# Fitting a nanobody to a VbhA domain antitoxin

The site studied here, on an antitoxin VbhA domain-containing protein from the Rhizobium/Agrobacterium group, posed a problem of mixed chemistry. Its helices and loops set hydrophobic side chains among arginines and acids, so a binder had to cover nonpolar surface while leaving charged groups a partner or access to water.

Target sequence: MSTDPETRRSIAQRALDRSITRGIPLKDDEAFMALLEQWIAGEIPMRVMRERYFSAVAQRIRDIADR

Starting nanobody: QVQLVESGGGMVQPGGSLRLSCAASGFTSDYLADSWVRRAPGKGPEWVSTIMRTGDFTSYADSVKGRFTISRDNAKNTLYLQMNSLKPEDTALYYCARVTYTESGRFRIHWGQGTQVTVSS

The two are predicted to dock like this:
Amino acid sequence: MSTDPETRRSIAQRALDRSITRGIPLKDDEAFMALLEQWIAGEIPMRVMRERYFSAVAQRIRDIADR
Amino acid sequence: QVQLVESGGGMVQPGGSLRLSCAASGFTSDYLADSWVRRAPGKGPEWVSTIMRTGDFTSYADSVKGRFTISRDNAKNTLYLQMNSLKPEDTALYYCARVTYTESGRFRIHWGQGTQVTVSS
């Protein structure tokens, strides 16, 4: 009830707006946005969304570092 | 101007420990993550570990899991690498790196100059 999709979308939009202000344009990060939509839809909890995204970030850093 | 300065390297015998530090200054925007990357003699760079800015997510290369611990002190804006059970193959120049986004959403990596770790008997 307190975490319905409409409420989650509002929370997500505010977080995306803050990220732009902070110089972290998450709205342009396709991997992040795909996971965010899963959280909004209630398919995964926030913990899982964060873990999957951070693992993907670590892999991207690893790939860049190996070049 | 941004700056990352590593310290704490040195010579140590196998099985020994070292703690590396990386002091960050001059960054005016938020960052995404801090990392350690090493370059062994005659080899290309090898990613070692990453910690997210929030401090509650870490990741390690398989070769160092269980022996190395990455951490941050946000008050000091300093990144650490605690290295235990050191082996000769850990000998390398260790760089800290800070990851930011560009305006187009791509990663930008800022590098320090490195600190030498030598593990030999």

All structures and binding effects came from computation, and none was measured. In each round, a script made one or more swaps in the working design, the best so far, and the variant was compared with it. Residues are numbered sequentially along each chain, not by an antibody convention.

## Round 1: Arg53Asp

Binder Arg53, in the CDR2 loop, lay close to the like charge of target Arg22. With aspartate in its place, predicted affinity stayed about the same. Asp53 found no lasting partner, although the backbone of binder Trp47 gained a hydrogen bond to target Asp66. Removing the apparent repulsion did not seem sufficient, and the swap was dropped.

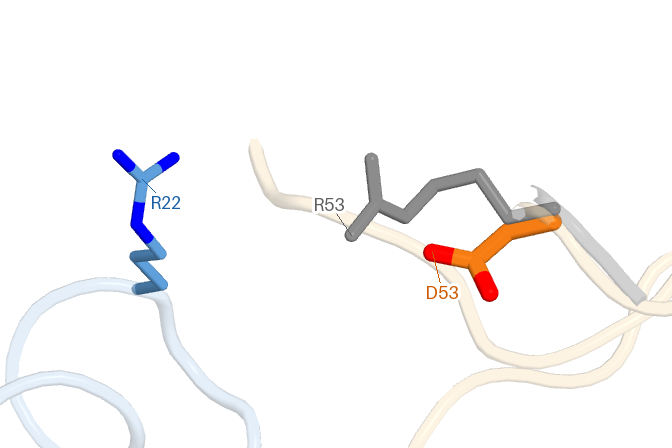
Arg53Asp near target Arg22, with the old side chain in gray, the new one in orange and the target in blue. Throughout, dashed lines are the polar contacts of just the one model drawn; the text follows the consensus of the predictions, so the two can differ.

## Round 2: Phe57Gln

Glutamine replaced CDR2 Phe57, whose ring rested against target Phe54. By the model, the variant was about as likely to bind, and it was set aside. Gln57 kept that contact and hydrogen-bonded to the backbone of target Arg50, while binder Met52 and Ser59 reached target Tyr53 and Phe54, respectively. These additions may have merely compensated for the lost ring.

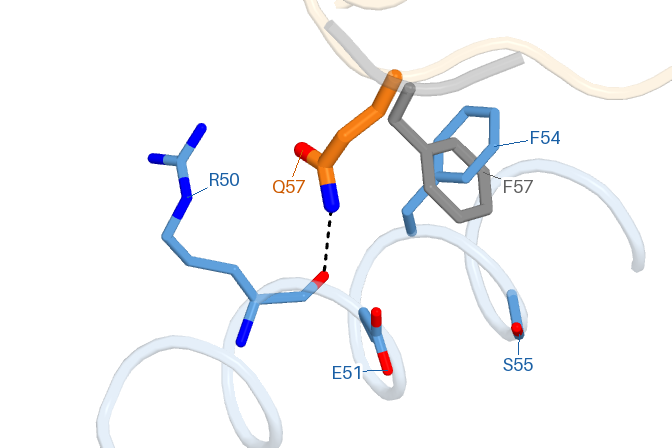
Phe57Gln with target Arg50, Glu51, Phe54 and Ser55.

## Round 3: Arg53Glu

Binder Arg53, still beside target Arg22, was next exchanged for glutamate. Predicted affinity increased, and Glu53 entered the working design. Like aspartate, it made no persistent target contact, and the same bond appeared between binder Trp47 and target Asp66. Relief of repulsion probably contributed, but the contacts did not explain why only the longer acid helped.

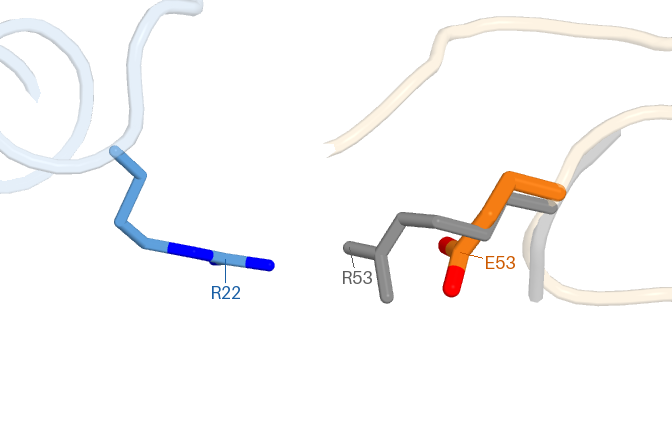
Arg53Glu beside target Arg22.

## Round 4: Asp56Ile

CDR2 Asp56, which formed a salt bridge with target Arg50, became isoleucine. The swap was predicted to destabilize the complex greatly and was discarded. The model could no longer place the binder reliably, so new contacts could not be assigned. A branched hydrocarbon cannot balance an arginine's charge, which suggested that the ion pair had been an anchor.

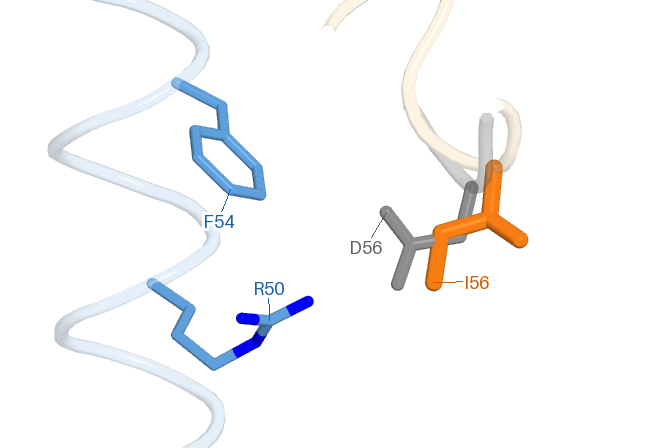
Asp56Ile, overlaid on the earlier design's pose, with target Arg50 and Phe54.

## Round 5: Phe57Leu + Phe107Leu + Ile109Leu

Three binder residues became leucine together. Phe57 had touched target Phe54 and Ser55. In CDR3, Phe107 had lain across target Val57, Arg60, Ile61 and Ile64, and Ile109 against target Ile64. The combination was predicted to stabilize the complex, and all three swaps were carried forward.

Leu57 now met target Arg50, Glu51 and Phe54, Leu107 retained only Arg60, and Leu109 stayed on Ile64. Binder Thr50 and Ser59 gained contact with target Phe54 and binder Thr54 hydrogen-bonded to target Arg50, while binder Met52 left target Val57. CDR2 may have seated more snugly, but no single swap could be credited.

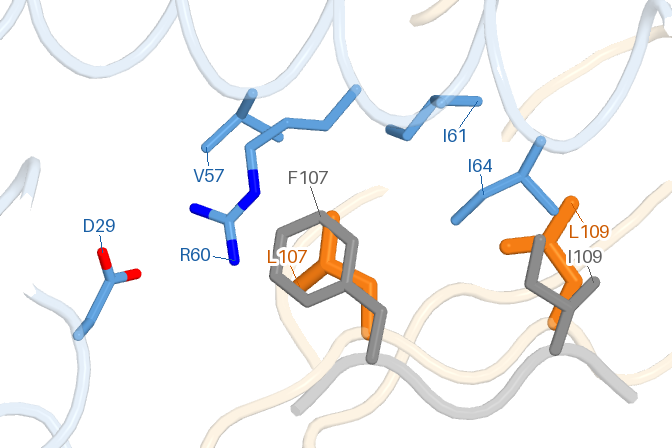
Phe107Leu + Ile109Leu with target Asp29, Val57, Arg60, Ile61 and Ile64.

## Round 6: Asp30Gly

Glycine replaced CDR1 Asp30, which paired with the charge of target Arg22 and touched Ile24. Predicted affinity hardly moved, so aspartate stayed. Gly30 reached target Arg22 through a hydrogen bond between their backbones. The salt bridge appeared dispensable, as ion pairs exposed to water often are.

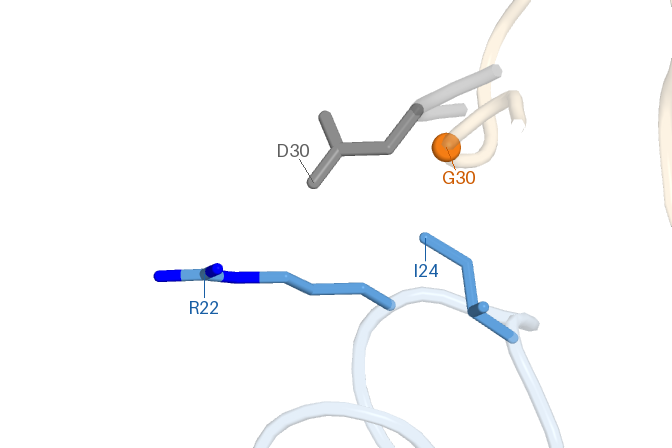
Asp30Gly with target Arg22 and Ile24.

## Round 7: Glu103Arg

CDR3 Glu103, which only grazed target Pro25 and Asp28, had its charge reversed with arginine. The predicted stability of the complex was essentially unchanged, and the swap was not kept. Arg103 brushed the same residues just as lightly, probably too far out to profit from the target's acid.

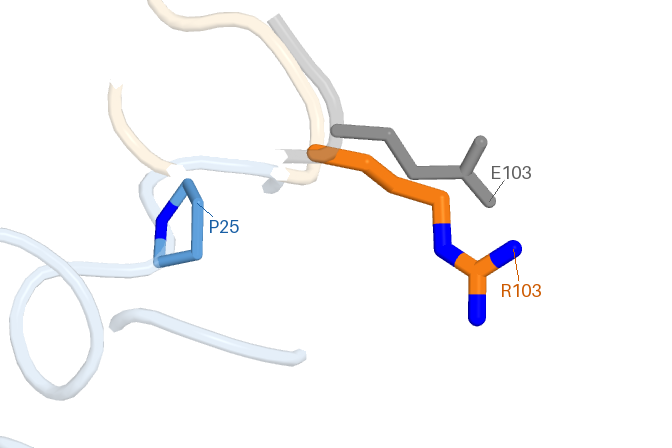
Glu103Arg near target Pro25.

## Round 8: Ile51Val

CDR2 Ile51, in marginal contact with target Phe54, was shortened to valine. The model found binding neither more nor less likely, and isoleucine remained. Val51 was equally peripheral, so the deleted carbon presumably did little at the interface.

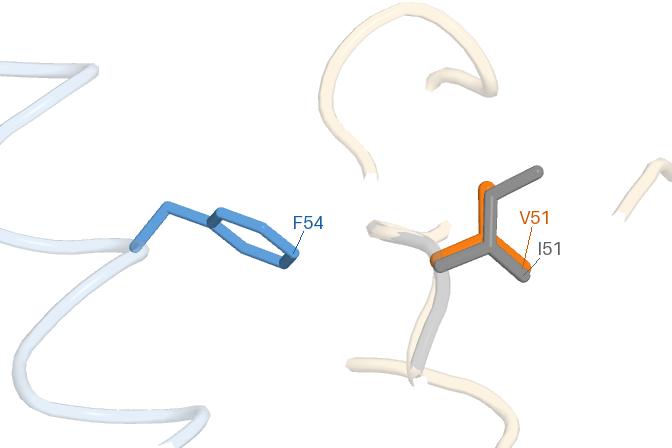
Ile51Val near target Phe54.

## Round 9: Asp30Tyr

Binder Asp30, with its salt bridge to target Arg22 and its contact with Ile24, this time became tyrosine. Predicted affinity held about level, leaving the working design as it was. Tyr30 leaned on both target residues, while binder Tyr101 lost touch with target Asp29. With an acid, a ring and glycine faring alike, this position seemed permissive.

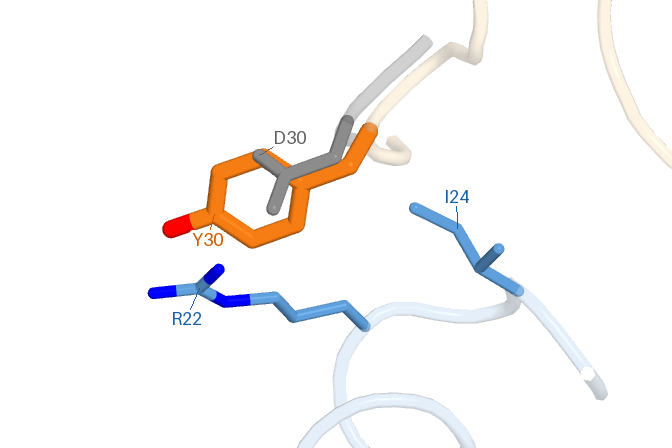
Asp30Tyr with target Arg22 and Ile24.

## Round 10: Leu107Gln

Glutamine took the place of binder Leu107, which lay against target Arg60. By the model, the variant was less likely to bind, and leucine was retained. Gln107 nevertheless kept that contact and added hydrogen bonds to target Tyr53 and Arg60, and binder Thr50 reached target Ala58. The new bonds may not have repaid the cost of stripping water from an amide.

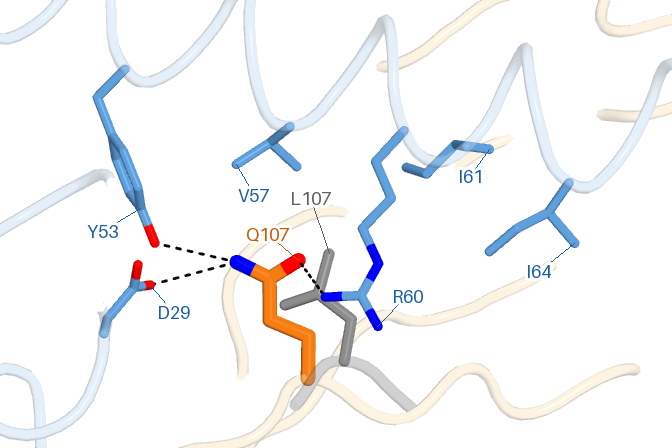
Leu107Gln among target residues including Tyr53, Val57, Arg60 and Ile64.

## Round 11: Tyr101Thr

CDR3 Tyr101 covered target Ile24, Pro25, Leu26 and Asp29 and hydrogen-bonded to target Tyr53. Cutting it back to threonine left predicted affinity much the same, and the swap was not adopted. Thr101 only skimmed target Gly23, Ile24 and Pro25. However, the backbone of binder Gly105 gained a hydrogen bond to target Arg60, and binder Leu107 reached target Ile64. Better seating of the rest of CDR3 may have offset the lost packing.

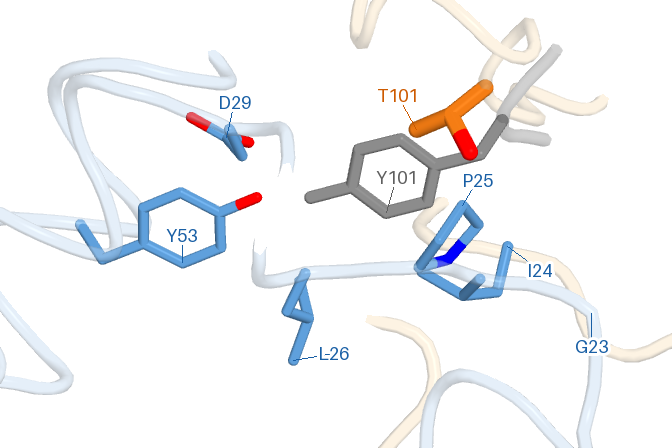
Tyr101Thr with target Gly23 to Leu26, Asp29 and Tyr53.

## Round 12: Met52Tyr

CDR2 Met52, which nestled against target Phe54, became tyrosine. Predicted affinity decreased sharply, and methionine stayed. Tyr52 still touched that ring, but binder Asp30 lost its salt bridge to target Arg22, and binder Leu57 parted from target Glu51. Since that bridge had already seemed dispensable, these losses did not readily explain so large a drop. The rigid ring may have crowded a space that suited flexible methionine.

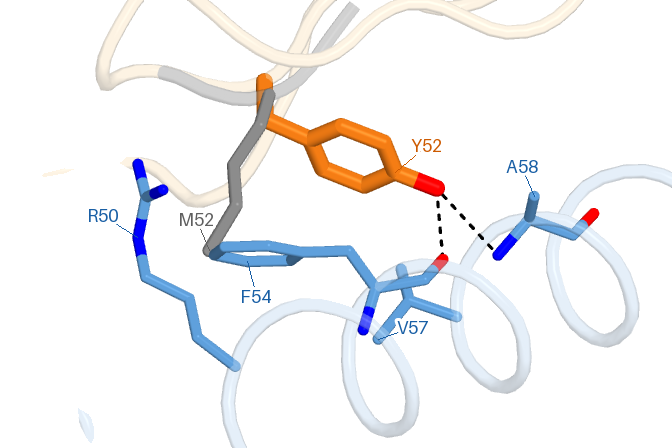
Met52Tyr with target Arg50, Phe54, Val57 and Ala58.

## Round 13: Leu109Asp

Aspartate replaced binder Leu109, a hydrophobic partner of target Ile64. The swap was predicted to destabilize the complex and was rejected. Asp109 kept the contact and formed a salt bridge with target Arg60, while binder Leu32 and Thr50 met target Tyr53 and Ala58, respectively. In the binder's framework, however, Val37 left target Ala65 and Trp47 lost its bond to target Asp66. A charge beside nonpolar surface, together with this shift, probably cost more than the ion pair returned.

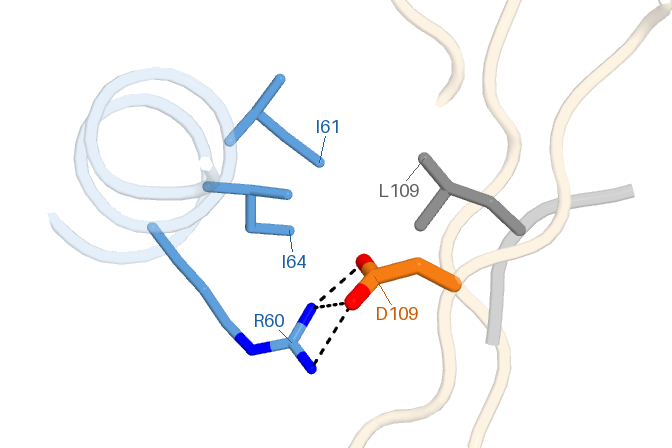
Leu109Asp with target Arg60, Ile61 and Ile64.

## Round 14: Tyr101Leu

Binder Tyr101, still spanning target Ile24, Pro25, Leu26 and Asp29 and bonded to target Tyr53, was changed to leucine. Predicted affinity increased greatly, and the variant became the working design.

Leu101 gave up the hydrogen bond but preserved the packing. As with threonine, binder Gly105 bonded to target Arg60 and binder Leu107 reached target Ile64. Leucine was apparently compact enough to let CDR3 settle, yet long enough to cover the patch that threonine had vacated.

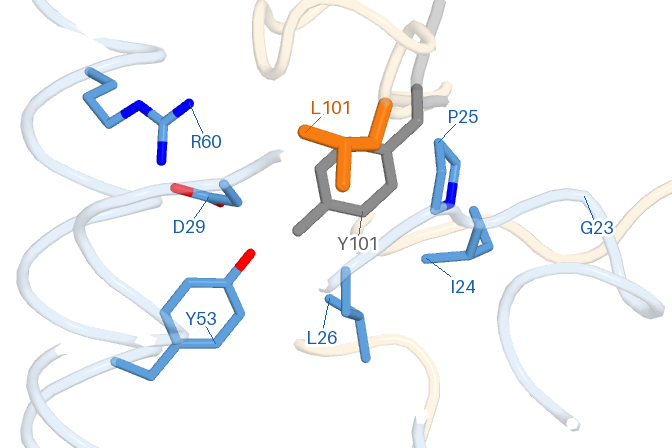
Tyr101Leu with target Gly23 to Leu26, Asp29, Tyr53 and Arg60.

## Round 15: Leu109Asp

Binder Leu109, resting on target Ile64, was swapped for aspartate with Leu101 now present. The model judged the variant less likely to bind, so it was dropped. Asp109 again touched target Ile64 and paired with Arg60, and binder Ser35, Thr50 and Val99 gained contacts along that helix. Yet the backbone hydrogen bonds of binder Trp47 and Gly105 disappeared, and binder Leu107 left target Ile64. The salt bridge again seemed to come at the expense of the surrounding fit.

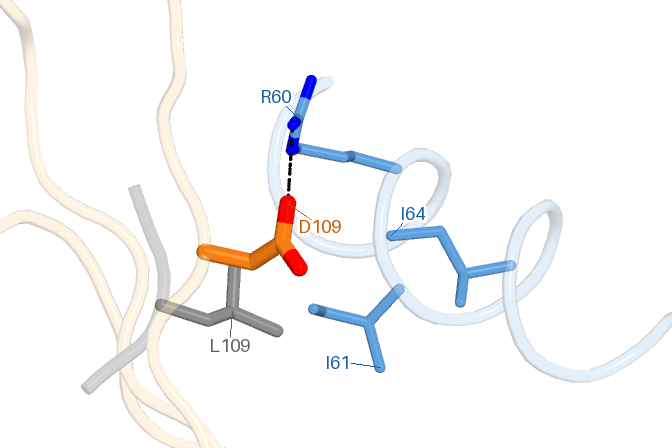
Leu109Asp beside target Arg60, Ile61 and Ile64.

## Round 16: Ile51Val

Valine was retried at binder Ile51, which still sat at the fringe of target Phe54. Predicted affinity showed no clear change, and the working design stood. Val51 made the same glancing contact, again suggesting a minor role in recognition.

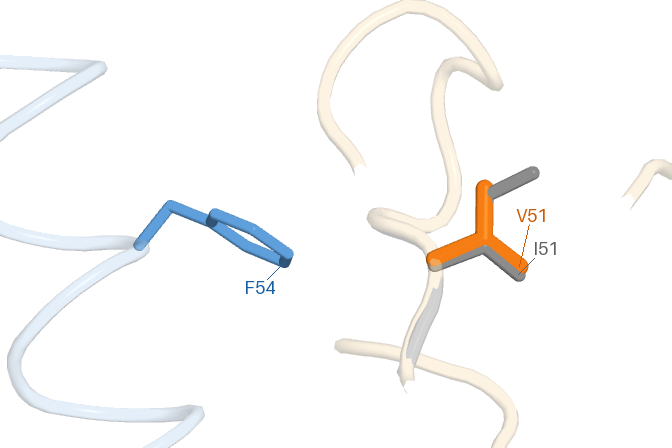
Ile51Val beside target Phe54.

## Round 17: Thr50Ile + Leu101Phe + Gly105Glu

Binder Thr50 touched target Phe54, binder Leu101 covered target Ile24 to Leu26 and Asp29, and the backbone of binder Gly105 bonded to target Arg60. They became isoleucine, phenylalanine and glutamate, respectively. Together the swaps were predicted to destabilize the complex severely, and none was kept.

Ile50 added target Ala58, and binder Leu109 added target Ile61, but Phe101 held only target Ile24 and Pro25, and Glu105 had no stable partner. Binder Val37, Trp47 and Leu107 lost their respective links to target Ala65, Asp66 and Ile64. The bulkier ring or the loss of glycine's flexibility could have unseated CDR3, although the three effects could not be separated.

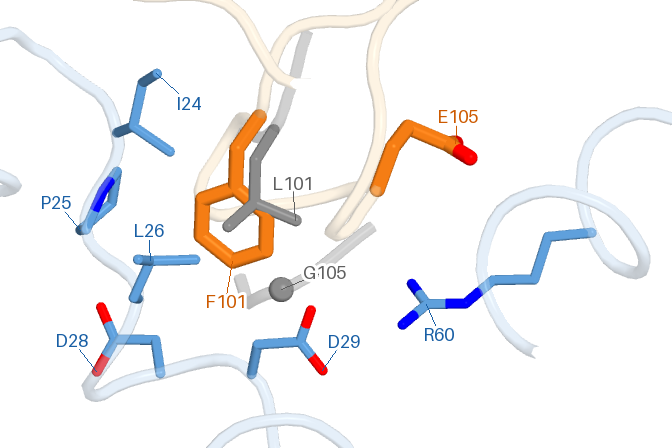
Leu101Phe + Gly105Glu with target Ile24 to Leu26, Asp28, Asp29 and Arg60.

## The resulting nanobody

The best design was that of round 14, carrying Arg53Glu + Phe57Leu + Tyr101Leu + Phe107Leu + Ile109Leu. By the model, it was far more likely to bind than the starting nanobody, and its interface was predicted with confidence.

Final sequence: QVQLVESGGGMVQPGGSLRLSCAASGFTSDYLADSWVRRAPGKGPEWVSTIMETGDLTSYADSVKGRFTISRDNAKNTLYLQMNSLKPEDTALYYCARVTLTESGRLRLHWGQGTQVTVSS

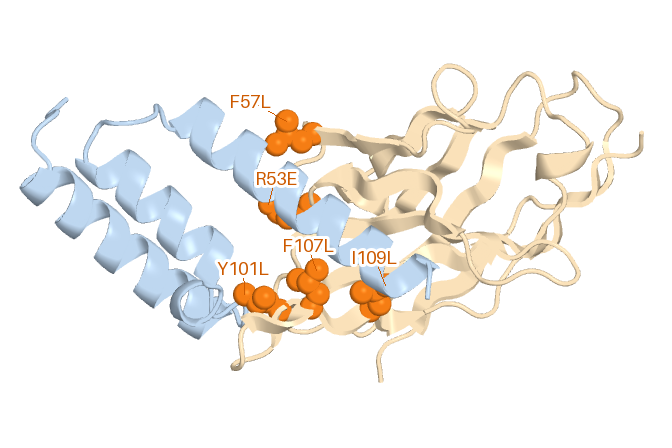
The whole final complex, with the target in pale blue, the binder in pale orange and side chains that differ from the start as orange spheres.

## What this target asked of a binder

Around target Arg50 and Phe54, the predictions favored a CDR2 with aspartate at 56 for the salt bridge, flexible methionine at 52 and leucine at 57, supported by Thr50, Thr54 and Ser59. Near target Arg22, they preferred glutamate to arginine at binder position 53, while binder position 30 accepted very different side chains.

In CDR3 they favored medium-sized aliphatic residues. The clearest case was Leu101, against target Ile24 to Leu26 and Asp29. Binder Leu107 and Leu109 covered target Arg60 and Ile64 between them, and Gly105 supplied a backbone hydrogen bond. Binder Val99 and framework Val37, Pro45 and Trp47 completed the modelled interface but were never varied.

The predictions argued against isoleucine at binder position 56, tyrosine at 52, and the combination Thr50Ile + Leu101Phe + Gly105Glu. They also disfavored glutamine at 107 and aspartate at 109, where added hydrogen bonds or a salt bridge gave lower predicted affinity than leucine's simple nonpolar fit.